The binder, an 89-residue minibinder, covered a patch of strands and adjoining loops on the H/ACA RNA-protein complex protein Gar1 from an unclassified Candidatus Bathyarchaeota archaeon. This surface mixed hydrophobic side chains with charged ones, many of them lysines and arginines. All structures and binding effects here were computed, and experiments might show something different.

Target sequence: MLVPLKNSKKSQILRIAGKVFTISKQGRIIVKLEGPIPRLGLKVYDKNLRTIGFVVDVIGNVKSPYIVVRPFESKGLENIIGDSLYLKD

Starting binder sequence: SSYVLDKVVEFLNELFKNFPEMSAEEAKALIEKELLKMKREFRARGYPAKVKIKGNTFYLYFSLEEGGKGRLEITVDGDDIYIEIEPIN

The two are predicted to dock like this:
């Protein structure tokens, strides 16, 4: 879907969320955040533009925030440690 | 660590930030220049890429992981810019 740039509030522009720091014991993806703190519930995309989960929390301190992503699939998550993930907001 | 996708996303963020300062003609010239630059840089690193221009619509086809492809589509319509990015395979 195309949206006008002048109406950027309505535009969903892909941006880098940050790199996967680790996978928690509960199977959450912990991402070292790059850029603005996202709203909870945003879909998260992988390096192949596939939707892999959504933002459920923001943790850490203001100088070094992380986002917590709940994945749709729980298998094979170790393979994404160090990968960039992306948001559309 | 998707070099190609990160570069495309960085370009989109920069375009989005700078567009309010541009005329339509300045935006079209910048878009063409930057898409051709990315094509050259991607190909130099061994990543297939193509640029197509049809009227006021600019396309970048770029490599994703696992052999997939992405498409960036930008349409300049007067003072408005429409942007879409998605996988195509």
């Amino acid at each position: 879907m195309l949206v006008p740039l002048k109406n950027s509030k309505k535009s969903q522009i892909l941006r880098i969320a940050g790199k996967v720091f680790t996978i928690s014991k509960q199977g959450r993806i912990i991402v070292k955040l790059e850029g603005p703190i996202p709203r909870l519930g945003l879909k998260v995309y992988d390096k192949n533009l596939r939707t892999i989960g959504f933002v459920v929390d923001v943790i850490g301190n203001v100088k070094s925030p992380y986002i917590v992503v709940r994945p749709f699939e729980s298998k094979g998550l170790e393979n994404i440690i160090g990968d960039s993930l992306y948001l559309k907001d | 660590s998707s070099y190609v996708l990160d570069k495309v996303v960085e370009f989109l963020n920069e375009l989005f930030k700078n567009f309010p300062e541009m005329s339509a003609e300045e935006a079209k010239a910048l878009i063409e220049k930057e898409l051709l630059k990315m094509k050259r840089e991607f190909r130099a690193r061994g990543y297939p890429a193509k640029v197509k221009i049809k009227g006021n619509t600019f396309y970048l086809y770029f490599s994703l992981e696992e052999g997939g492809k992405g498409r960036l589509e930008i349409t300049v319509d007067g003072d408005d810019i429409y942007i879409e990015i998605e996988p195509i395979n």

On the binder's first helix, Leu5 lay against target Lys47, Leu49 and Tyr86, Asp6 hydrogen-bonded to target Tyr86, and Val9 met target Leu14 and Arg15. From the binder's strands, Leu64 and Pro87 reached target Leu49, while Ile83 and Ile85 covered target Ile13 and Leu14.

Each mutant was made from, and compared with, the working design, meaning the best binder up to that point.

## Mutant 1: Tyr82Val

Tyr82Val left predicted affinity about where it was. The tyrosine, on the binder's fourth strand, had no stable contact with the target, and valine only grazed target Lys10 and Ser11. The aromatic ring seemed to contribute little, and the starting binder remained the working design.

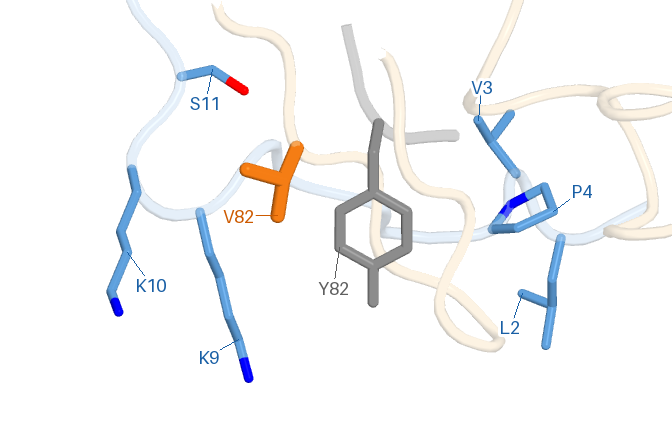
Tyr82Val near target Lys9, Lys10 and Ser11, with the old side chain in gray, the new one in orange and target residues in blue. Throughout, dashed lines are the polar contacts of just the one model drawn; the description keeps to bonds found in a majority of the models.

## Mutant 2: Pro87His

Predicted affinity fell with Pro87His, and proline was kept. It had rested on target Leu49 from the fourth strand, whereas the mutant could not be placed reliably on the target. A larger, more polar ring may have fitted poorly against that leucine.

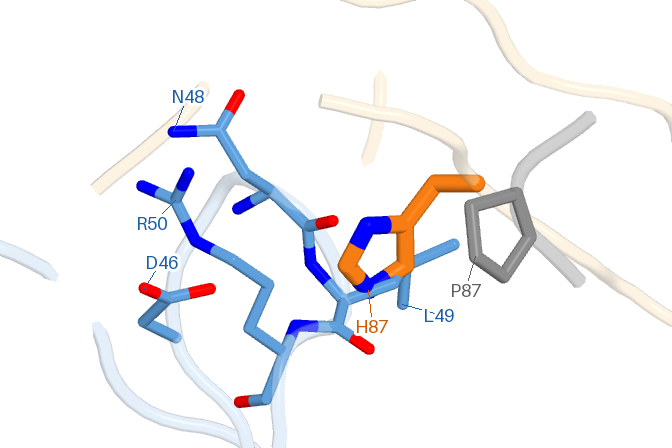
Pro87His laid onto the earlier design's pose, with target Asp46, Asn48, Leu49 and Arg50.

## Mutant 3: Glu66Tyr

Glu66Tyr was expected neither to help nor to hurt. This loop position traded a salt bridge with target Arg50 for packing against target Lys47, and binder Glu65 lost its contacts with target Lys47 and Asn48. Meanwhile, binder Gly68 gained a backbone hydrogen bond to target Asn48, binder Tyr82 met target Lys10, and binder Glu86 paired with target Lys88. Gains and losses may have cancelled, and the mutation was not adopted.

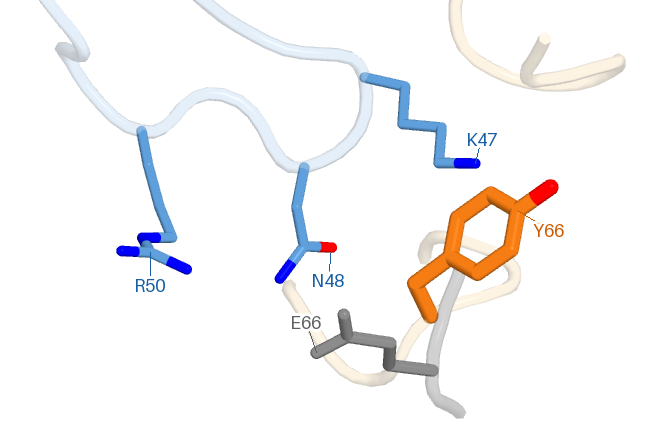
Glu66Tyr with target Lys47, Asn48 and Arg50.

## Mutant 4: Glu84Ala

Glu84Ala lowered predicted affinity and was dropped. The glutamate, on the fourth strand, had no lasting partner on the target, and the mutant gave no trustworthy complex, so contacts did not explain the loss. Its negative charge might have attracted the basic target surface from a distance.

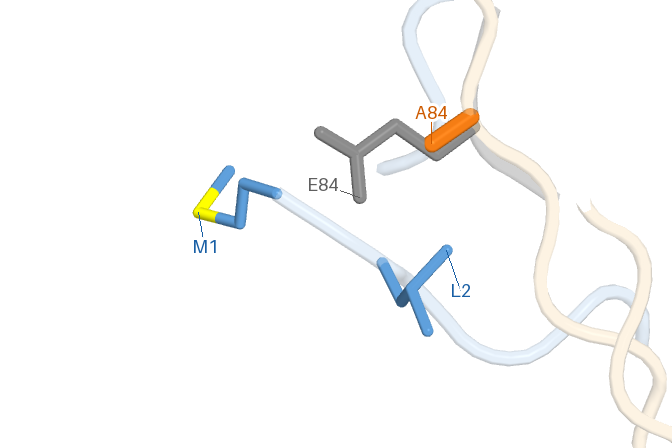
Glu84Ala superimposed on the earlier design's pose, with target Met1 and Leu2.

## Mutant 5: Val9Leu + Glu66Gly

Together, Val9Leu + Glu66Gly were expected to hurt binding, and neither was kept. Binder Val9 had nestled against target Leu14 and Arg15, and binder Glu66 had paired with target Arg50; the mutant's placement was uncertain. Losing that salt bridge had been tolerated with tyrosine, which cast suspicion on crowding by the longer leucine. However, glycine could also have loosened the loop, and the two effects were not separated.

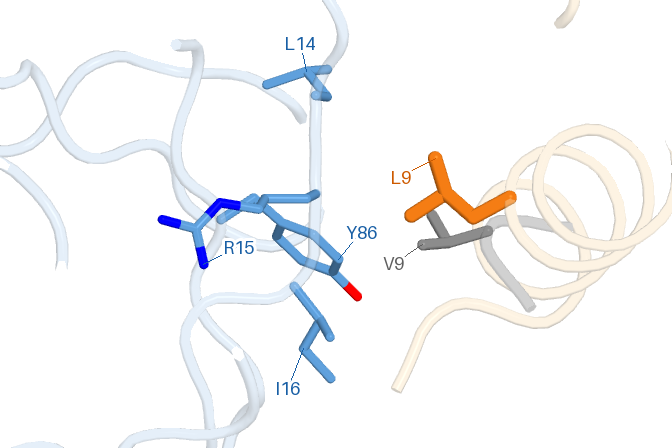
Val9Leu with target Leu14, Arg15, Ile16 and Tyr86.

## Mutant 6: Glu65Asp + Glu84Asp

Predicted affinity held level with Glu65Asp + Glu84Asp, so the working design stood. On the second strand, Asp65 preserved the packing against target Lys47 and the backbone hydrogen bond to target Asn48, and added a salt bridge to that lysine. Binder Asp84, like the glutamate, had no regular partner. Both mutations shortened a side chain while conserving its charge, a plausible reason for the tolerance.

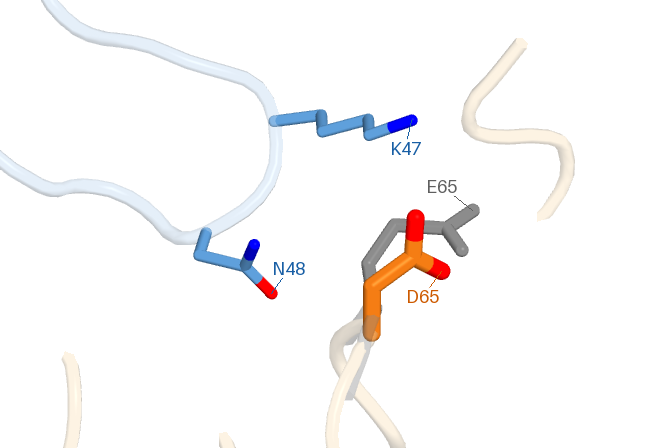
Glu65Asp beside target Lys47 and Asn48.

## Mutant 7: Glu84Gln

With Glu84Gln, predicted affinity fell, and glutamate stayed. There was no persistent contact to lose and no dependable mutant complex to inspect. Glutamine is about the size of glutamate but neutral. Since alanine had also fared worse and aspartate had been tolerated in a pair, negative charge looked like the useful property here.

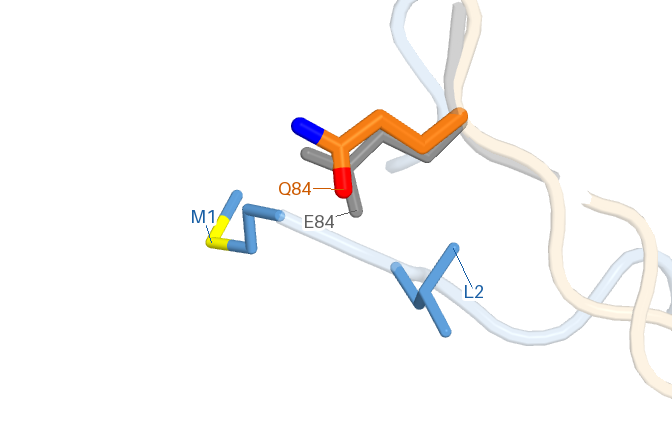
Glu84Gln laid onto the earlier design's pose, with target Met1 and Leu2.

## Mutant 8: Gly68Tyr + Ile81Leu

Predicted affinity rose with Gly68Tyr + Ile81Leu, and this mutant became the working design. Neither original residue had engaged the target consistently. Tyr68, on the third strand, now lay against target Asn48, while Leu81, on the fourth, brushed target Asn7, Ser8 and Lys9. Binder Asn13 gained a hydrogen bond to the backbone of target Leu14, and binder Glu66 lost its salt bridge to target Arg50. The ring's added contact surface offered one explanation, but neither mutation was tested alone.

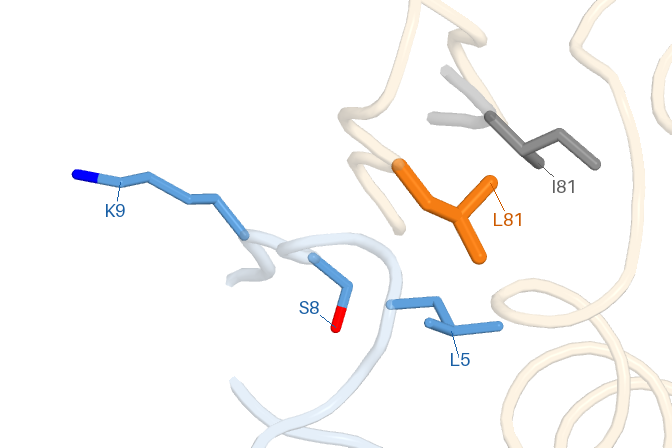
Ile81Leu with target Leu5, Ser8 and Lys9.

## Mutant 9: Leu5Phe

Leu5Phe sent predicted affinity down sharply and was discarded. The binder's leucine had sat among target Lys47, Leu49 and Tyr86, and no convincing bound arrangement emerged with phenylalanine. As both side chains are hydrophobic, the likely problem was shape: a broad, rigid ring in a space suited to leucine.

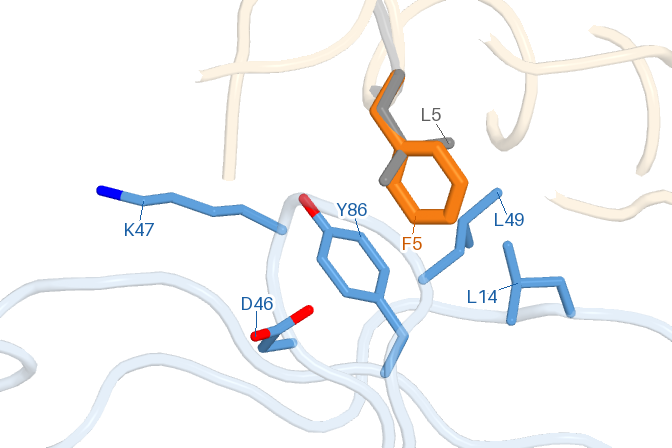
Leu5Phe overlaid on the earlier design's pose, with target Leu14, Lys47, Leu49 and Tyr86.

## Mutant 10: Asn13Asp

Asn13Asp made no appreciable difference to predicted affinity and was not carried forward. The asparagine, on the first helix, had hydrogen-bonded to the backbone of target Leu14. Aspartate, whose charged side chain cannot donate such a bond, found no steady partner. That bond therefore appeared to be worth little on its own.

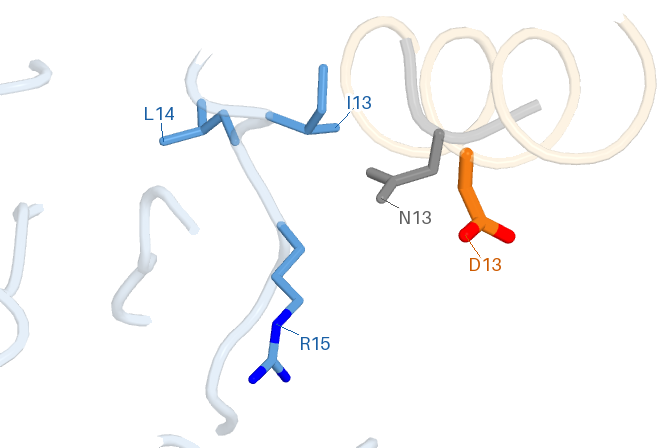
Asn13Asp beside target Ile13, Leu14 and Arg15.

## Mutant 11: Glu21Leu + Leu64Phe

Glu21Leu + Leu64Phe was expected to hurt binding badly, and the working design was retained. Binder Glu21, in a loop, had only skimmed target Leu5, whereas binder Leu64 had pressed against target Asn48 and Leu49. The mutant's contacts could not be read with confidence. Crowding near target Leu49 would echo Leu5Phe, although replacing a loop charge with a hydrophobic group could also have contributed.

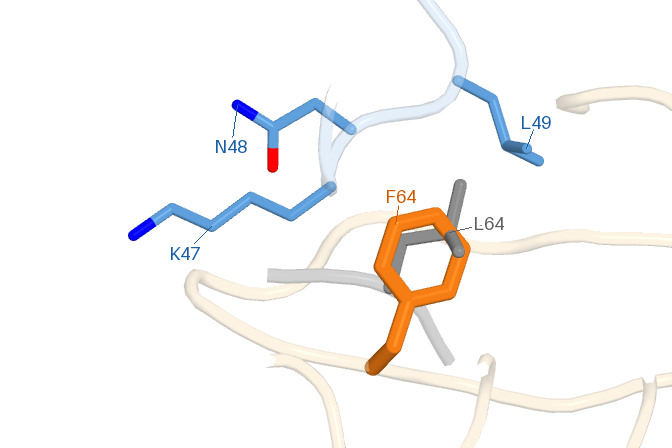
Leu64Phe with target Lys47, Asn48 and Leu49.

## Mutant 12: Leu81Arg

After Leu81Arg, predicted affinity was essentially unchanged, and leucine stayed. Faint contacts with target Asn7, Ser8 and Lys9 gave way to faint ones with target Pro4 and Ser11, and binder Asn13 lost its hydrogen bond to target Leu14. Tolerance of such different chemistry suggested that position 81 was peripheral.

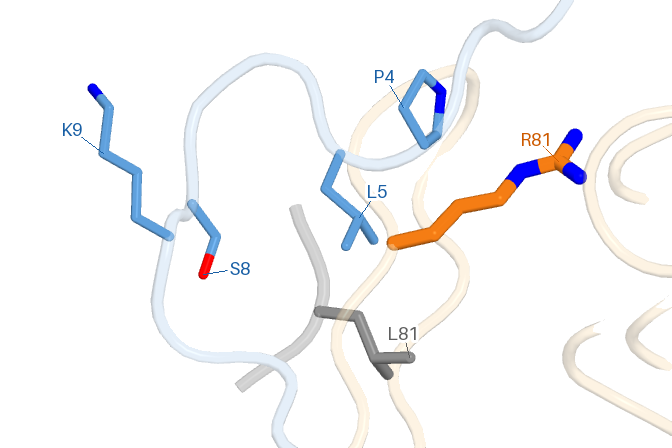
Leu81Arg near target Pro4, Leu5, Ser8 and Lys9.

## Mutant 13: Phe16Asn

Phe16Asn was expected to help, and it entered the working design. From the first helix, phenylalanine had contacted target Ser8, Lys10 and Ile13; asparagine kept only the contact with Ile13. No new interaction accounted for the gain. Perhaps a small polar residue suited this lysine-rich target loop better than a bulky hydrophobic ring did.

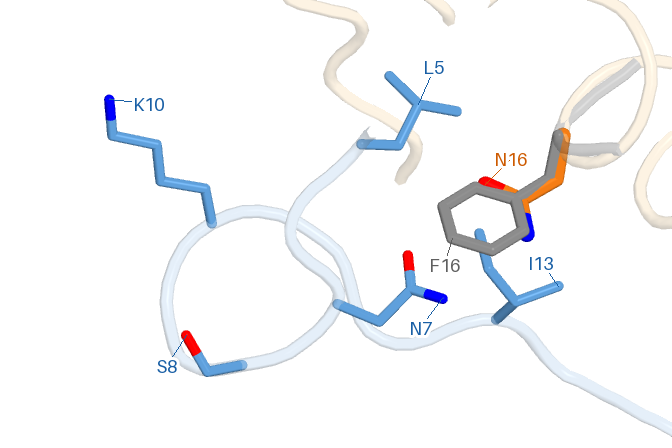
Phe16Asn with target Ser8, Lys10 and Ile13.

## Mutant 14: Glu10Arg

Predicted affinity rose steeply with Glu10Arg, which was carried forward. Glutamate at this first-helix position had made no sustained contact, but arginine lay along target Ile16 and formed a salt bridge with target Glu34. Reversing the charge probably turned repulsion into attraction, while the long side chain supplied packing. Binder Ser2 also gained contacts with target Lys47 and Asp83 and a hydrogen bond to the backbone of target Ser84. Binder Tyr82 lost a contact with target Lys10.

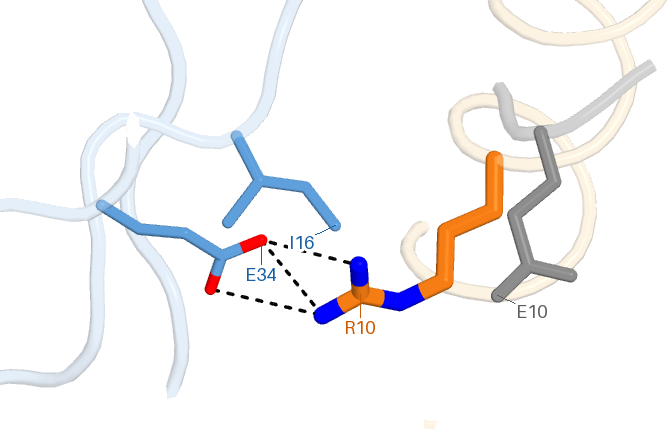
Glu10Arg beside target Ile16 and Glu34.

## Mutant 15: Leu12Ala

Leu12Ala raised predicted affinity and joined the working design. Leucine and alanine alike made only glancing contact with target Ile13, so the contacts left the improvement unexplained. Alanine favors helices, and its small size may have let the first helix settle more comfortably.

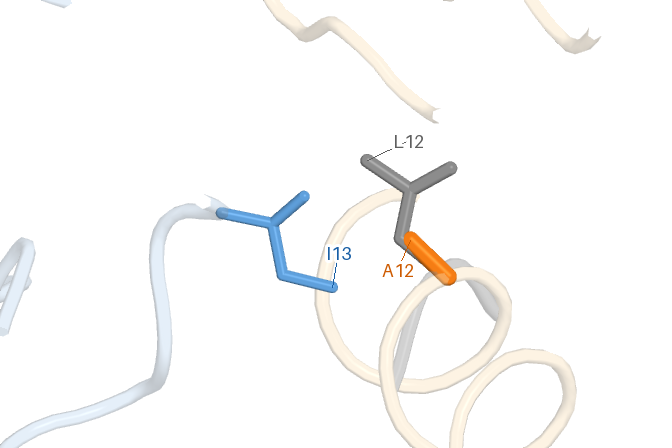
Leu12Ala next to target Ile13.

## Mutant 16: Leu81Met

Leu81Met had little effect on predicted affinity and was not adopted. In this working design, the leucine no longer touched the target consistently, and methionine just reached target Ser11. As with arginine, the result suggested a position with little stake in the interface.

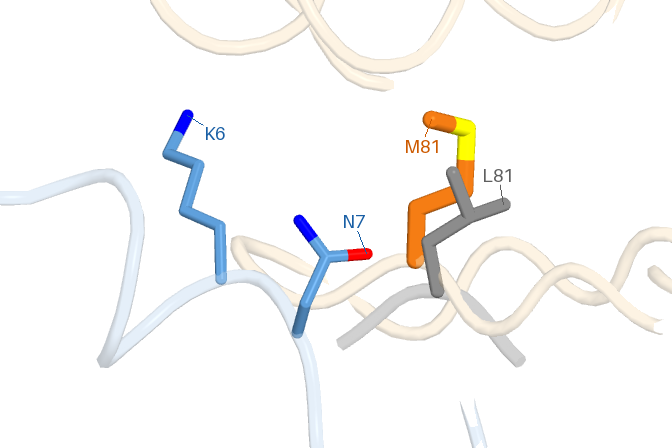
Leu81Met near target Lys6 and Asn7.

## The final design

The best design of the series was mutant 15, carrying Glu10Arg + Leu12Ala + Phe16Asn + Gly68Tyr + Ile81Leu. Its predicted affinity was far above that of the starting binder, and its interface was modelled with confidence.

Final binder sequence: SSYVLDKVVRFANELNKNFPEMSAEEAKALIEKELLKMKREFRARGYPAKVKIKGNTFYLYFSLEEGYKGRLEITVDGDDLYIEIEPIN

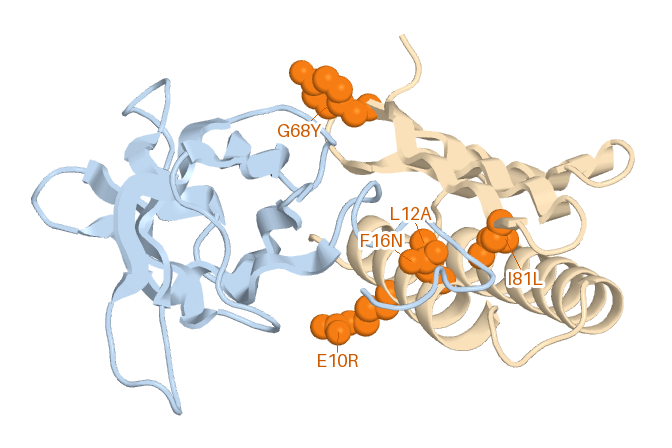
The whole final complex, with the target in pale blue, the binder in pale orange and side chains that differ from the start as orange spheres.

## What this target wants

The predictions favored aliphatic side chains over the target's hydrophobic patch. Binder Leu5, Leu64, Ile85 and Pro87, joined by Phe62, gathered around target Leu49, while binder Val9 covered target Leu14, Ile16 and Tyr86, and binder Ile83 met target Ile13.

Around that center, the favored design offered complementary polar groups. Binder Arg10, paired with target Glu34, gave the largest predicted gain. Binder Asp6 formed a salt bridge with target Lys19 and hydrogen bonds to target Ser84 and Tyr86, though it was never varied. Binder Tyr68, introduced only alongside Leu81, lay against target Asn48 and hydrogen-bonded to target Arg50. Near target Ile13, smaller binder residues were preferred: alanine at 12 and asparagine at 16. Binder positions 13, 81 and 82 tolerated the alternatives tried.

The predictions argued against neutralizing binder position 84 and against adding bulk around target Leu49, as with phenylalanine at binder position 5 or histidine at 87. Phenylalanine at 64 and leucine at 9 also looked best avoided, though each was tested only as part of a pair.